# Mutating a minibinder against a VRR-NUC domain-containing protein

The surface this binder covers is a patch of β-strands, with the loops and helices bordering them, on a VRR-NUC domain-containing protein. The binder is a helical miniprotein of 92 residues. All structures and outcomes below are computed predictions, and none comes from an experiment.

Target sequence: MREREIEQKLKKETEKQRGMCFKFLSSVSGVPDRILLLPGGLVIFVELKKEGEKPRKLQEVQMRKIRELGFRVRVVDSEQGIQELMREIEDWKS

Starting binder, the first lead: SEYREIIKSLLRAFKEILERESNELVMEFIVLIFAQIYLYAKGFPEDINISELSDEDAEEFIEEFLELLKEEGFSEDFAEELVEILREKRRS

Backbone model:
């Protein structure tokens, strides 16, 4: 699955959850490139990757810093990863 | 409206984080996230950058941003600090 197809699927699935999925255009190097905003104030940062690709070292550093602030950060490289993320959102709502 | 409730919830969550630790990264996130929600509500393209806004559109955004920050209990000094971050990003 191409990264663009993953992005479009993630956006559609997030909207089914009554959320928003935005491209995150930060000037800070290594931060995740997508953000999910859900009703009730849930924020999830998402790094999109080609299937099987791992985050670069700078990205890992920034994701750790963001997690330490209390945000959720996920790496998504497949449709399966999208479905796992949607289950996480559903669990948070319950 | 539904997106305004999302904005209010986000501002409360960010306020809690900032009360624990003032952080330039979190302040940048507040500015960028609110800009993205505002641009979405106004019908701009998803990937437009705040630096691409006209001066008139940017000032309208700043006015609404300040109003919502005040409504959620942010100090005037802090709200102006966030506005300065926005102005810097427009200049870069």
């Amino acid at each position: 699955m191409r990264e663009r197809e993953i992005e479009q699927k993630l956006k559609k699935e997030t909207e089914k959850q009554r959320g928003m999925c935005f491209k995150f255009l930060s000037s800070v190097s290594g931060v995740p490139d997508r953000i999910l905003l859900l009703p009730g104030g849930l924020v999830i940062f998402v790094e999109l990757k080609k299937e099987g690709e791992k985050p670069r070292k700078l990205q890992e550093v920034q994701m750790r810093k963001i997690r330490e602030l209390g945000f959720r950060v996920r790496v998504v490289d497949s449709e399966q990863g999208i479905q796992e993320l949607m289950r996480e959102i559903e669990d948070w709502k319950s | 409206s539904e997106y305004r409730e999302i904005i209010k919830s986000l501002l409360r969550a960010f306020k809690e984080i900032l009360e624990r630790e003032s952080n330039e990264l979190v302040m940048e996130f507040i500015v960028l996230i609110f800009a993205q929600i505002y641009l979405y509500a106004k019908g701009f393209p998803e990937d437009i950058n705040i630096s691409e806004l006209s001066d008139e559109d940017a000032e309208e955004f700043i006015e609404e941003f300040l109003e919502l920050l005040k409504e959620e209990g942010f100090s005037e000094d802090f709200a102006e600090e966030l506005v300065e971050i926005l102005r810097e990003k427009r200049r870069s």

1. What does I6L + I17V + L32I do to the starting design? Predicted affinity is far higher, and this becomes the current lead. In binder helix 1, Leu6 rests on target Met20, which isoleucine only grazed, and Val17 adds target Leu69 to its contact with Phe71. In helix 2, Ile32 keeps target Phe24 and Ser26 and gains Leu25. Binder Ser9 and Gln36 also gain hydrogen bonds to the backbone of target Gly41 and Lys23, respectively. All three mutations stay hydrophobic, suggesting a better fit of shape, though none can be credited alone.

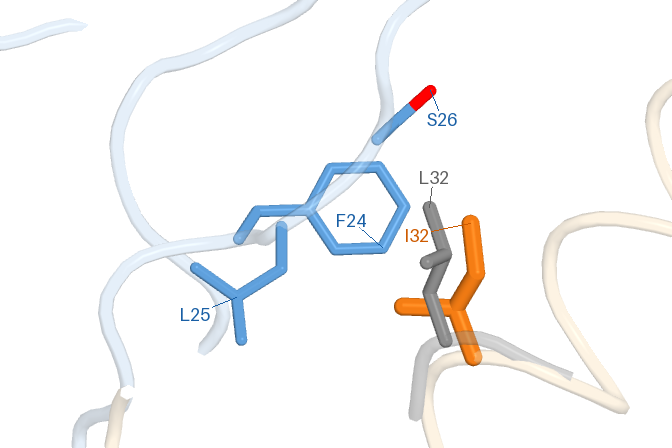
L32I beside target Phe24, Leu25 and Ser26, with the old side chain gray, the new one orange and target residues blue. In every panel, a dashed line is a polar contact in that particular model; the text follows the consensus of the predictions, so the two can differ.

2. How does L6N + A13W + L25W compare with the current lead? It ranks far worse and is dropped. Both tryptophans find partners: binder Trp13 meets target Leu42, Val43 and Phe71, and Trp25 meets Lys65, Ile66 and Leu69. However, polar Asn6 largely releases target Met20, while binder Ser9 and Leu10 lose their hold on the target's Gly40–Gly41 turn. The added bulk may push helix 1 out of position.

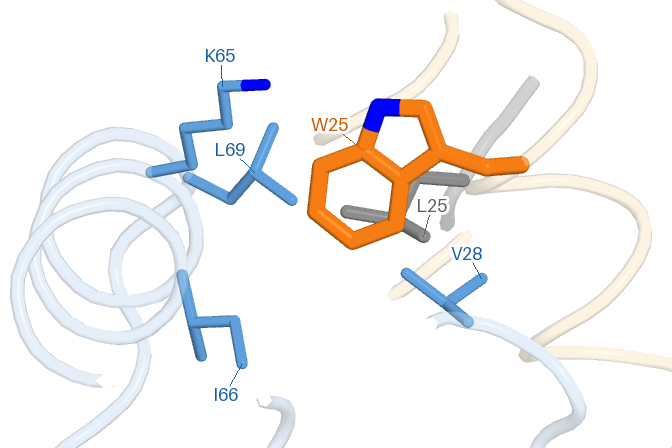
L25W with target Val28, Lys65, Ile66 and Leu69.

3. What follows from Y40A + L86A, in binder helices 2 and 4? The pair is predicted to be strongly deleterious, and the current lead stands. Binder Tyr40 lay against target Phe22, an aromatic pairing that a methyl group cannot reproduce. Leu86 had no stable contact with the target but may support the binder's fold. The mutant cannot be placed reliably on the target, and either truncation could be responsible.

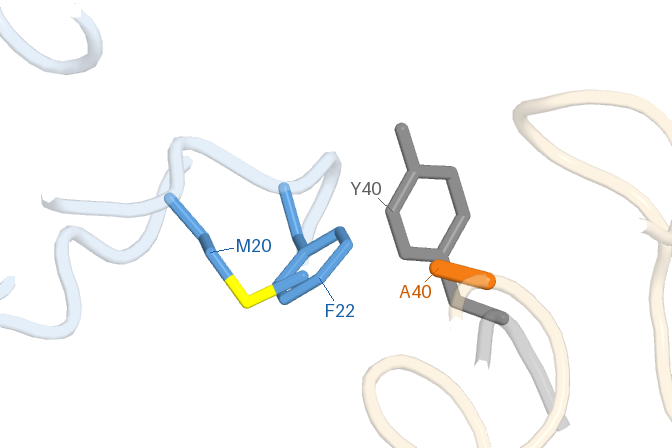
Y40A with target Met20 and Phe22.

4. How does the binder fare with V26I + D47L? Predicted affinity is much lower, so neither mutation is kept. Binder Val26, in helix 2, sat against target Leu69, and the loop residue Asp47 only brushed target Leu25. No dependable binding geometry emerges for the mutant. Isoleucine may crowd Leu69, or replacing a charged residue with a hydrophobic one may disturb the binder's loop.

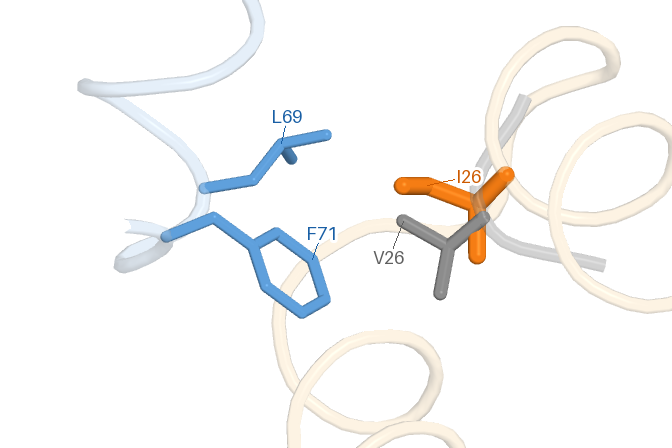
V26I with target Leu69 and Phe71.

5. What about V26A alone? It is predicted to be beneficial and becomes the current lead. Alanine makes lighter contact with target Leu69 than valine did, but the neighboring binder Leu25 now settles against that residue. The gain comes despite binder Leu10 losing target Leu37, Ile37 losing target Met20, and Arg20 losing its hydrogen bond to the target's Leu69 backbone. Together with trial 4, this suggests that space is tight at position 26 and a small side chain lets helix 2 sit more comfortably.

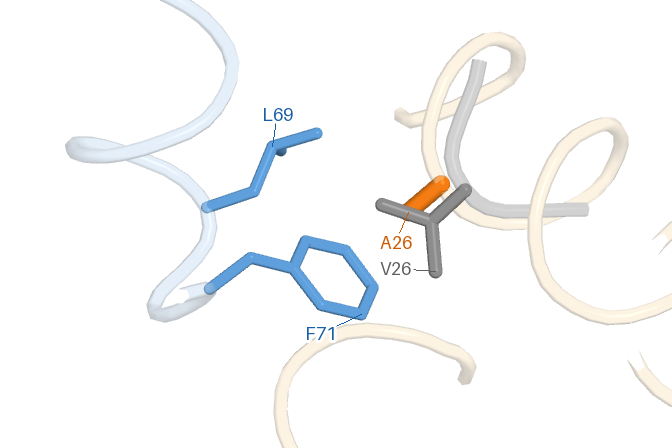
V26A with target Leu69 and Phe71.

6. Where does I37L + F78I rank? It ranks better, and both mutations are carried forward. At binder position 37, in helix 2, isoleucine touched target Leu37; leucine keeps that contact and adds target Phe22, perhaps because it branches farther from the backbone. Binder Leu10 regains target Leu37, and Val17 shifts from target Leu69 to Phe71. Position 78, in helix 4, has no lasting target contact before or after, so I37L is the likelier contributor, although it is not tested alone.

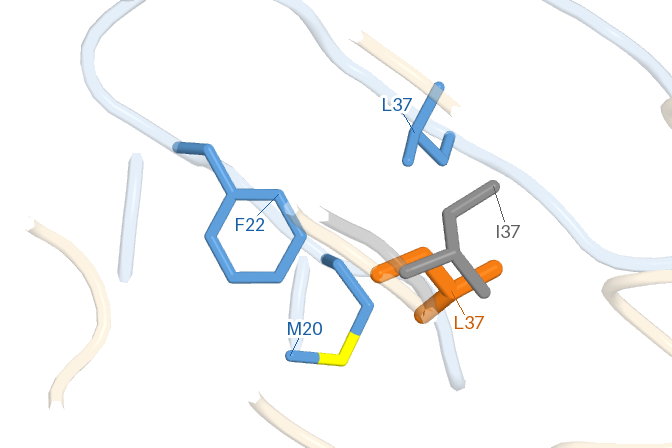
I37L with target Met20, Phe22 and Leu37.

7. What is the effect of L25M + F29Q + L39K, all in binder helix 2? The set ranks far worse and is discarded. Binder Phe29 sat among target Phe24, Phe45 and Ile66, a nonpolar cluster that offers little to a glutamine amide. Binder Leu25 leaned on target Leu69, while Leu39 had no regular partner on the target. The mutant's placement is uncertain; losing the ring is a plausible cause, but the other mutations may contribute.

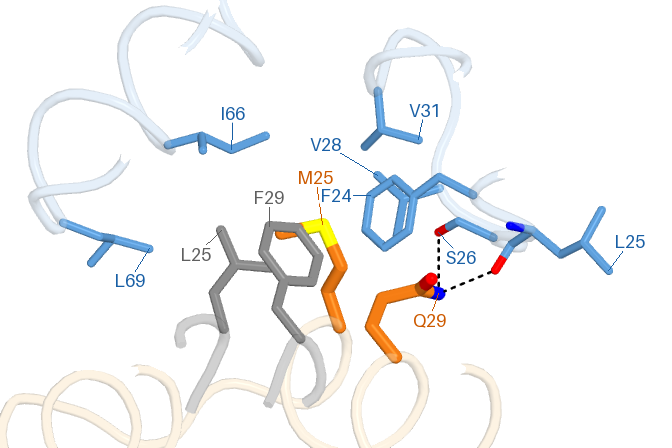
F29Q and L25M with target residues including Phe24, Val31, Ile66 and Leu69.

8. How does S9G + F29Q turn out? Predicted affinity falls steeply, leaving the current lead in place. Binder Ser9 lay against target Gly40 and hydrogen-bonded to the Gly41 backbone. Glycine has no hydroxyl to offer and tends to destabilize helices. With the Phe29 ring also gone from its hydrophobic cluster, both helices 1 and 2 may be compromised, and the prediction yields no trustworthy complex.

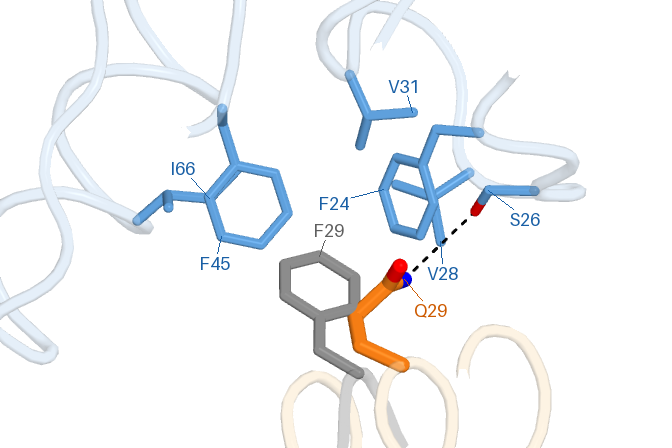
F29Q with target residues including Phe24, Phe45 and Ile66.

9. What happens with the binder loop mutations N23L + E46S? They are predicted to be highly deleterious and are not retained. Binder Asn23 touched target Leu69, while Glu46 formed a salt bridge with target Lys11 and lay against Phe22. Serine is too short and lacks the charge to replace that bridge, and leucine may suit the turn less well than asparagine. With no reliable model of the complex, these explanations cannot be separated.

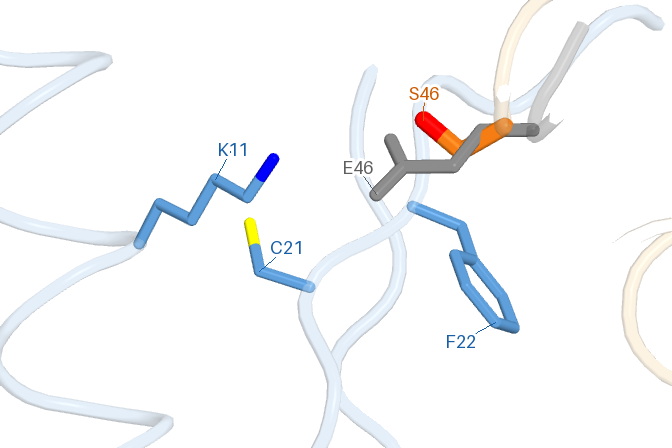
E46S with target Lys11, Cys21 and Phe22.

10. Does I33V + I48F change the ranking? It ranks worse, and the current lead is unchanged. In helix 2, binder Ile33 spanned target Ile35 and Leu37; valine, one carbon shorter, holds only Leu37. The binder's loop position 48 merely skims target Leu25 with either side chain. Target Leu69 gains binder Val17 but loses Ala26. The simplest inference is that position 33 needs isoleucine's reach, though I48F may share the cost.

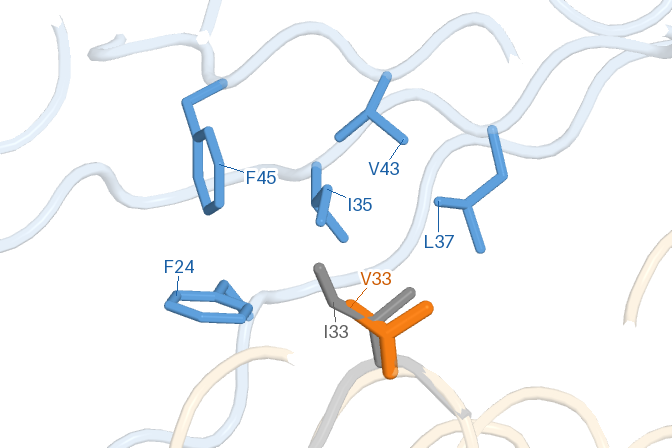
I33V with target Phe24, Ile35, Leu37, Val43 and Phe45.

11. What comes of R20S + Q36K? Predicted affinity is far lower, and the pair is set aside. Binder Arg20, in helix 1, had only glancing contact with target Leu69 and Gly70. Gln36, in helix 2, lay against target Phe22 and Leu25 and hydrogen-bonded to the backbone of Lys23 and Leu25. A glutamine amide both donates and accepts hydrogen bonds, whereas lysine only donates and brings a charge. That makes Q36K the stronger suspect, although the mutant's position is too uncertain to confirm it.

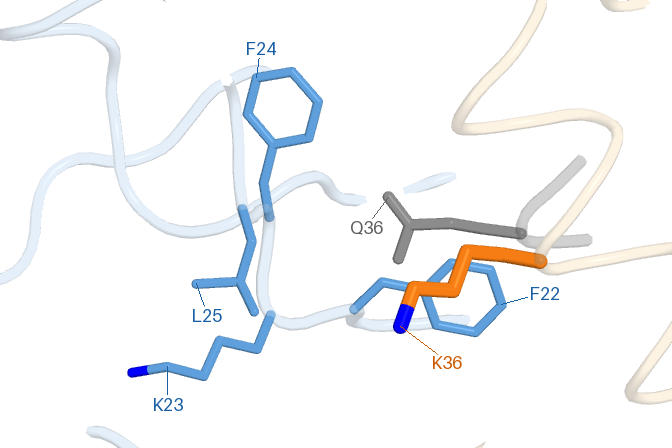
Q36K with target Phe22, Lys23, Phe24 and Leu25.

12. How does I85T + R90K, in binder helix 4, perform? It is predicted to be beneficial and becomes the current lead. Neither position keeps a consistent target contact, before or after. Elsewhere, binder Leu25 gains target Lys65 and Phe29 gains target Val31, while Asn23 loses target Leu69. An indirect adjustment of the helices is possible, but the contacts do not explain the improvement.

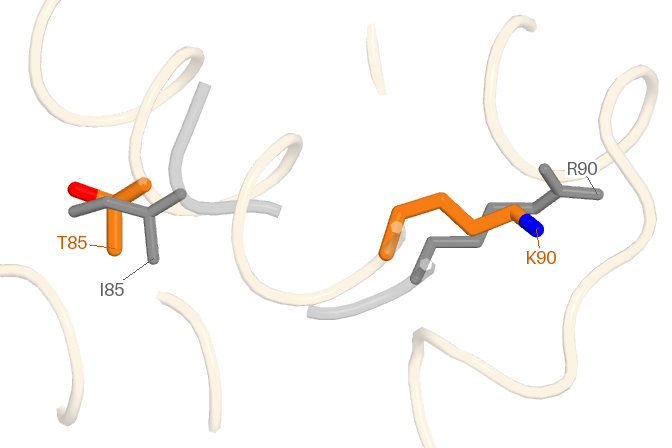
I85T and R90K, with no target residue close enough to be drawn.

13. What does E2I + R20K + F29Q do? This combination ranks much worse and is not adopted. Binder Glu2 had no persistent target contact, and Arg20, whose charge lysine preserves, only skirted target Glu68, Leu69 and Gly70. Phe29, by contrast, nestled against target Phe24, Val31 and Ile66. The complex again cannot be modelled with confidence, which fits a need for a hydrophobic side chain at position 29.

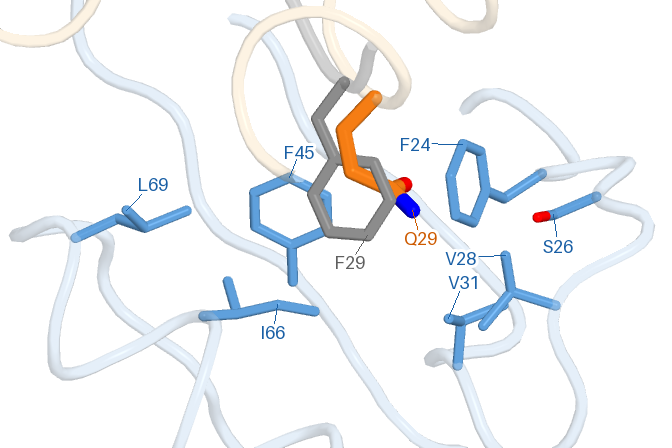
F29Q with target residues including Phe24, Val31 and Ile66.

14. What is the result of A13R + D77R? Predicted affinity is lower, so the current lead remains. In helix 1, binder Ala13 lightly touched target Gly41; arginine extends toward target Phe71 and Trp92 without engaging either firmly. Position 77, in helix 4, forms no stable target contact, and binder Leu37 trades target Phe22 for Met20. As with tryptophan in trial 2, a large residue at position 13 may fit poorly, but neither trial isolates it.

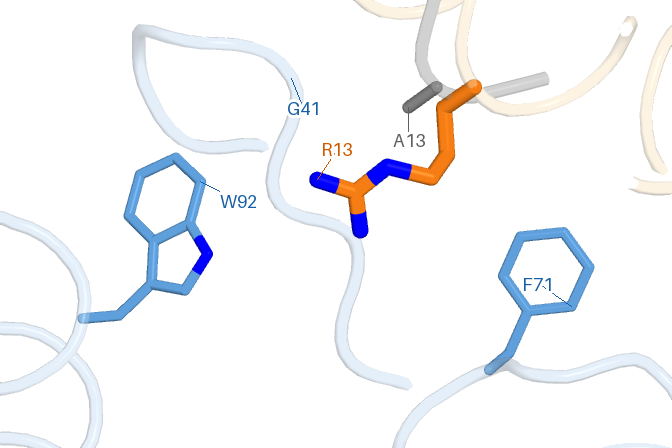
A13R with target Gly41, Phe71 and Trp92.

15. Where does E21Y + L25I + E28W fall relative to the current lead? It ranks far worse and is left behind. In a binder loop, Tyr21 improves on glutamate's faint contact, hydrogen-bonding to the target's Glu68 backbone and touching Leu69. Binder Leu6, Phe14 and Leu37 also gain contacts. But Ile25 loses leucine's hold on target Lys65 and Leu69, and binder Ile32 loses target Leu25. Trp28, like glutamate before it, only grazes target Ser26, Ser27 and Val28. The losses along helix 2 apparently outweigh the gains.

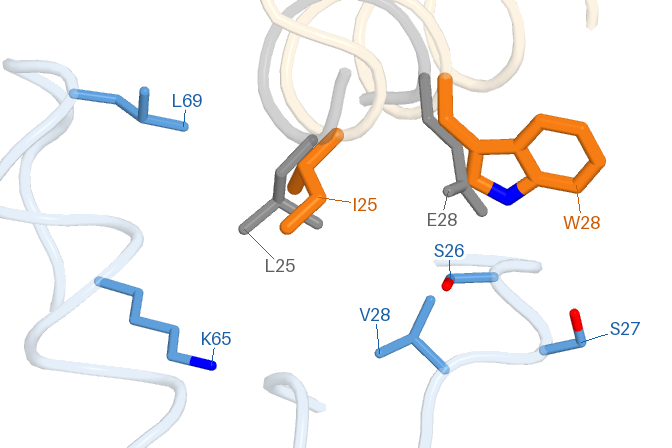
E28W and L25I with target Ser26, Ser27, Val28, Lys65 and Leu69.

16. And what of E21Y + F29Q? The pair is predicted to be severely deleterious and is not kept. Binder Glu21 was only loosely associated with target Glu68, whereas Phe29 engaged target Phe24, Val31 and Ile66. Tyr21 was compatible with a defined complex in trial 15, but no variant carrying Gln29 produces one. F29Q is therefore the probable cause, although it never appears alone.

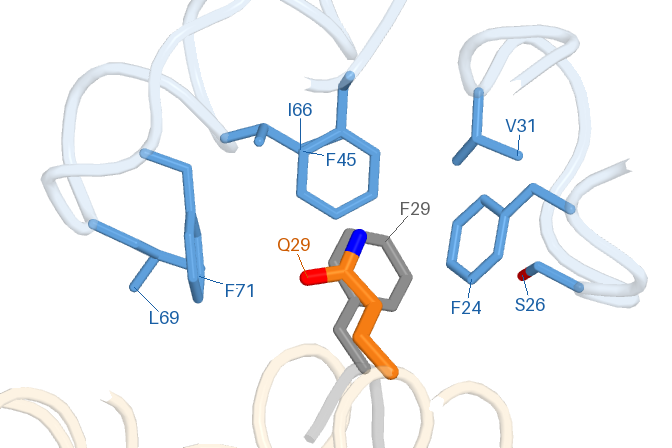
F29Q with target residues including Phe24, Val31, Phe45 and Ile66.

The best design overall is the lead from trial 12, carrying I6L + I17V + V26A + L32I + I37L + F78I + I85T + R90K. It ranks far better than the start, and its interface is predicted with confidence.

Final sequence: SEYRELIKSLLRAFKEVLERESNELAMEFIVIIFAQLYLYAKGFPEDINISELSDEDAEEFIEEFLELLKEEGFSEDIAEELVETLREKKRS

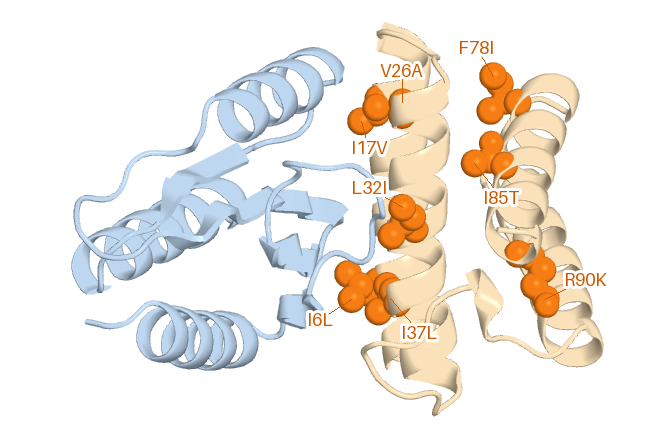
The whole final complex, with the target pale blue, the binder pale orange and side chains that differ from the start as orange spheres.

For this target, the predictions favor a closely fitted hydrophobic face on binder helix 2. That means an aromatic Phe29 against target Phe24, Val31 and Ile66; Ile32 against target Phe24, Leu25 and Ser26; Ile33 reaching target Ile35 and Leu37; and binder Leu37 and Tyr40 sharing target Phe22. Near target Leu69, they favor leucine at binder position 25 beside a small alanine at 26. Helix 1 adds aliphatic support, with Leu10 on target Leu37 and Val17 on target Leu69 and Phe71.

The favored polar residues each have a specific partner: binder Ser9 with the target's Gly41 backbone, Gln36 with its Lys23 and Leu25 backbone, and Glu46 with its Lys11. Most of these preferences are inferred from combined mutations. With that caution, the predictions argue against a polar residue at binder position 29, shorter side chains at 33 or 40, extra bulk at 13 or 26, and giving up these hydrogen bonds or the salt bridge.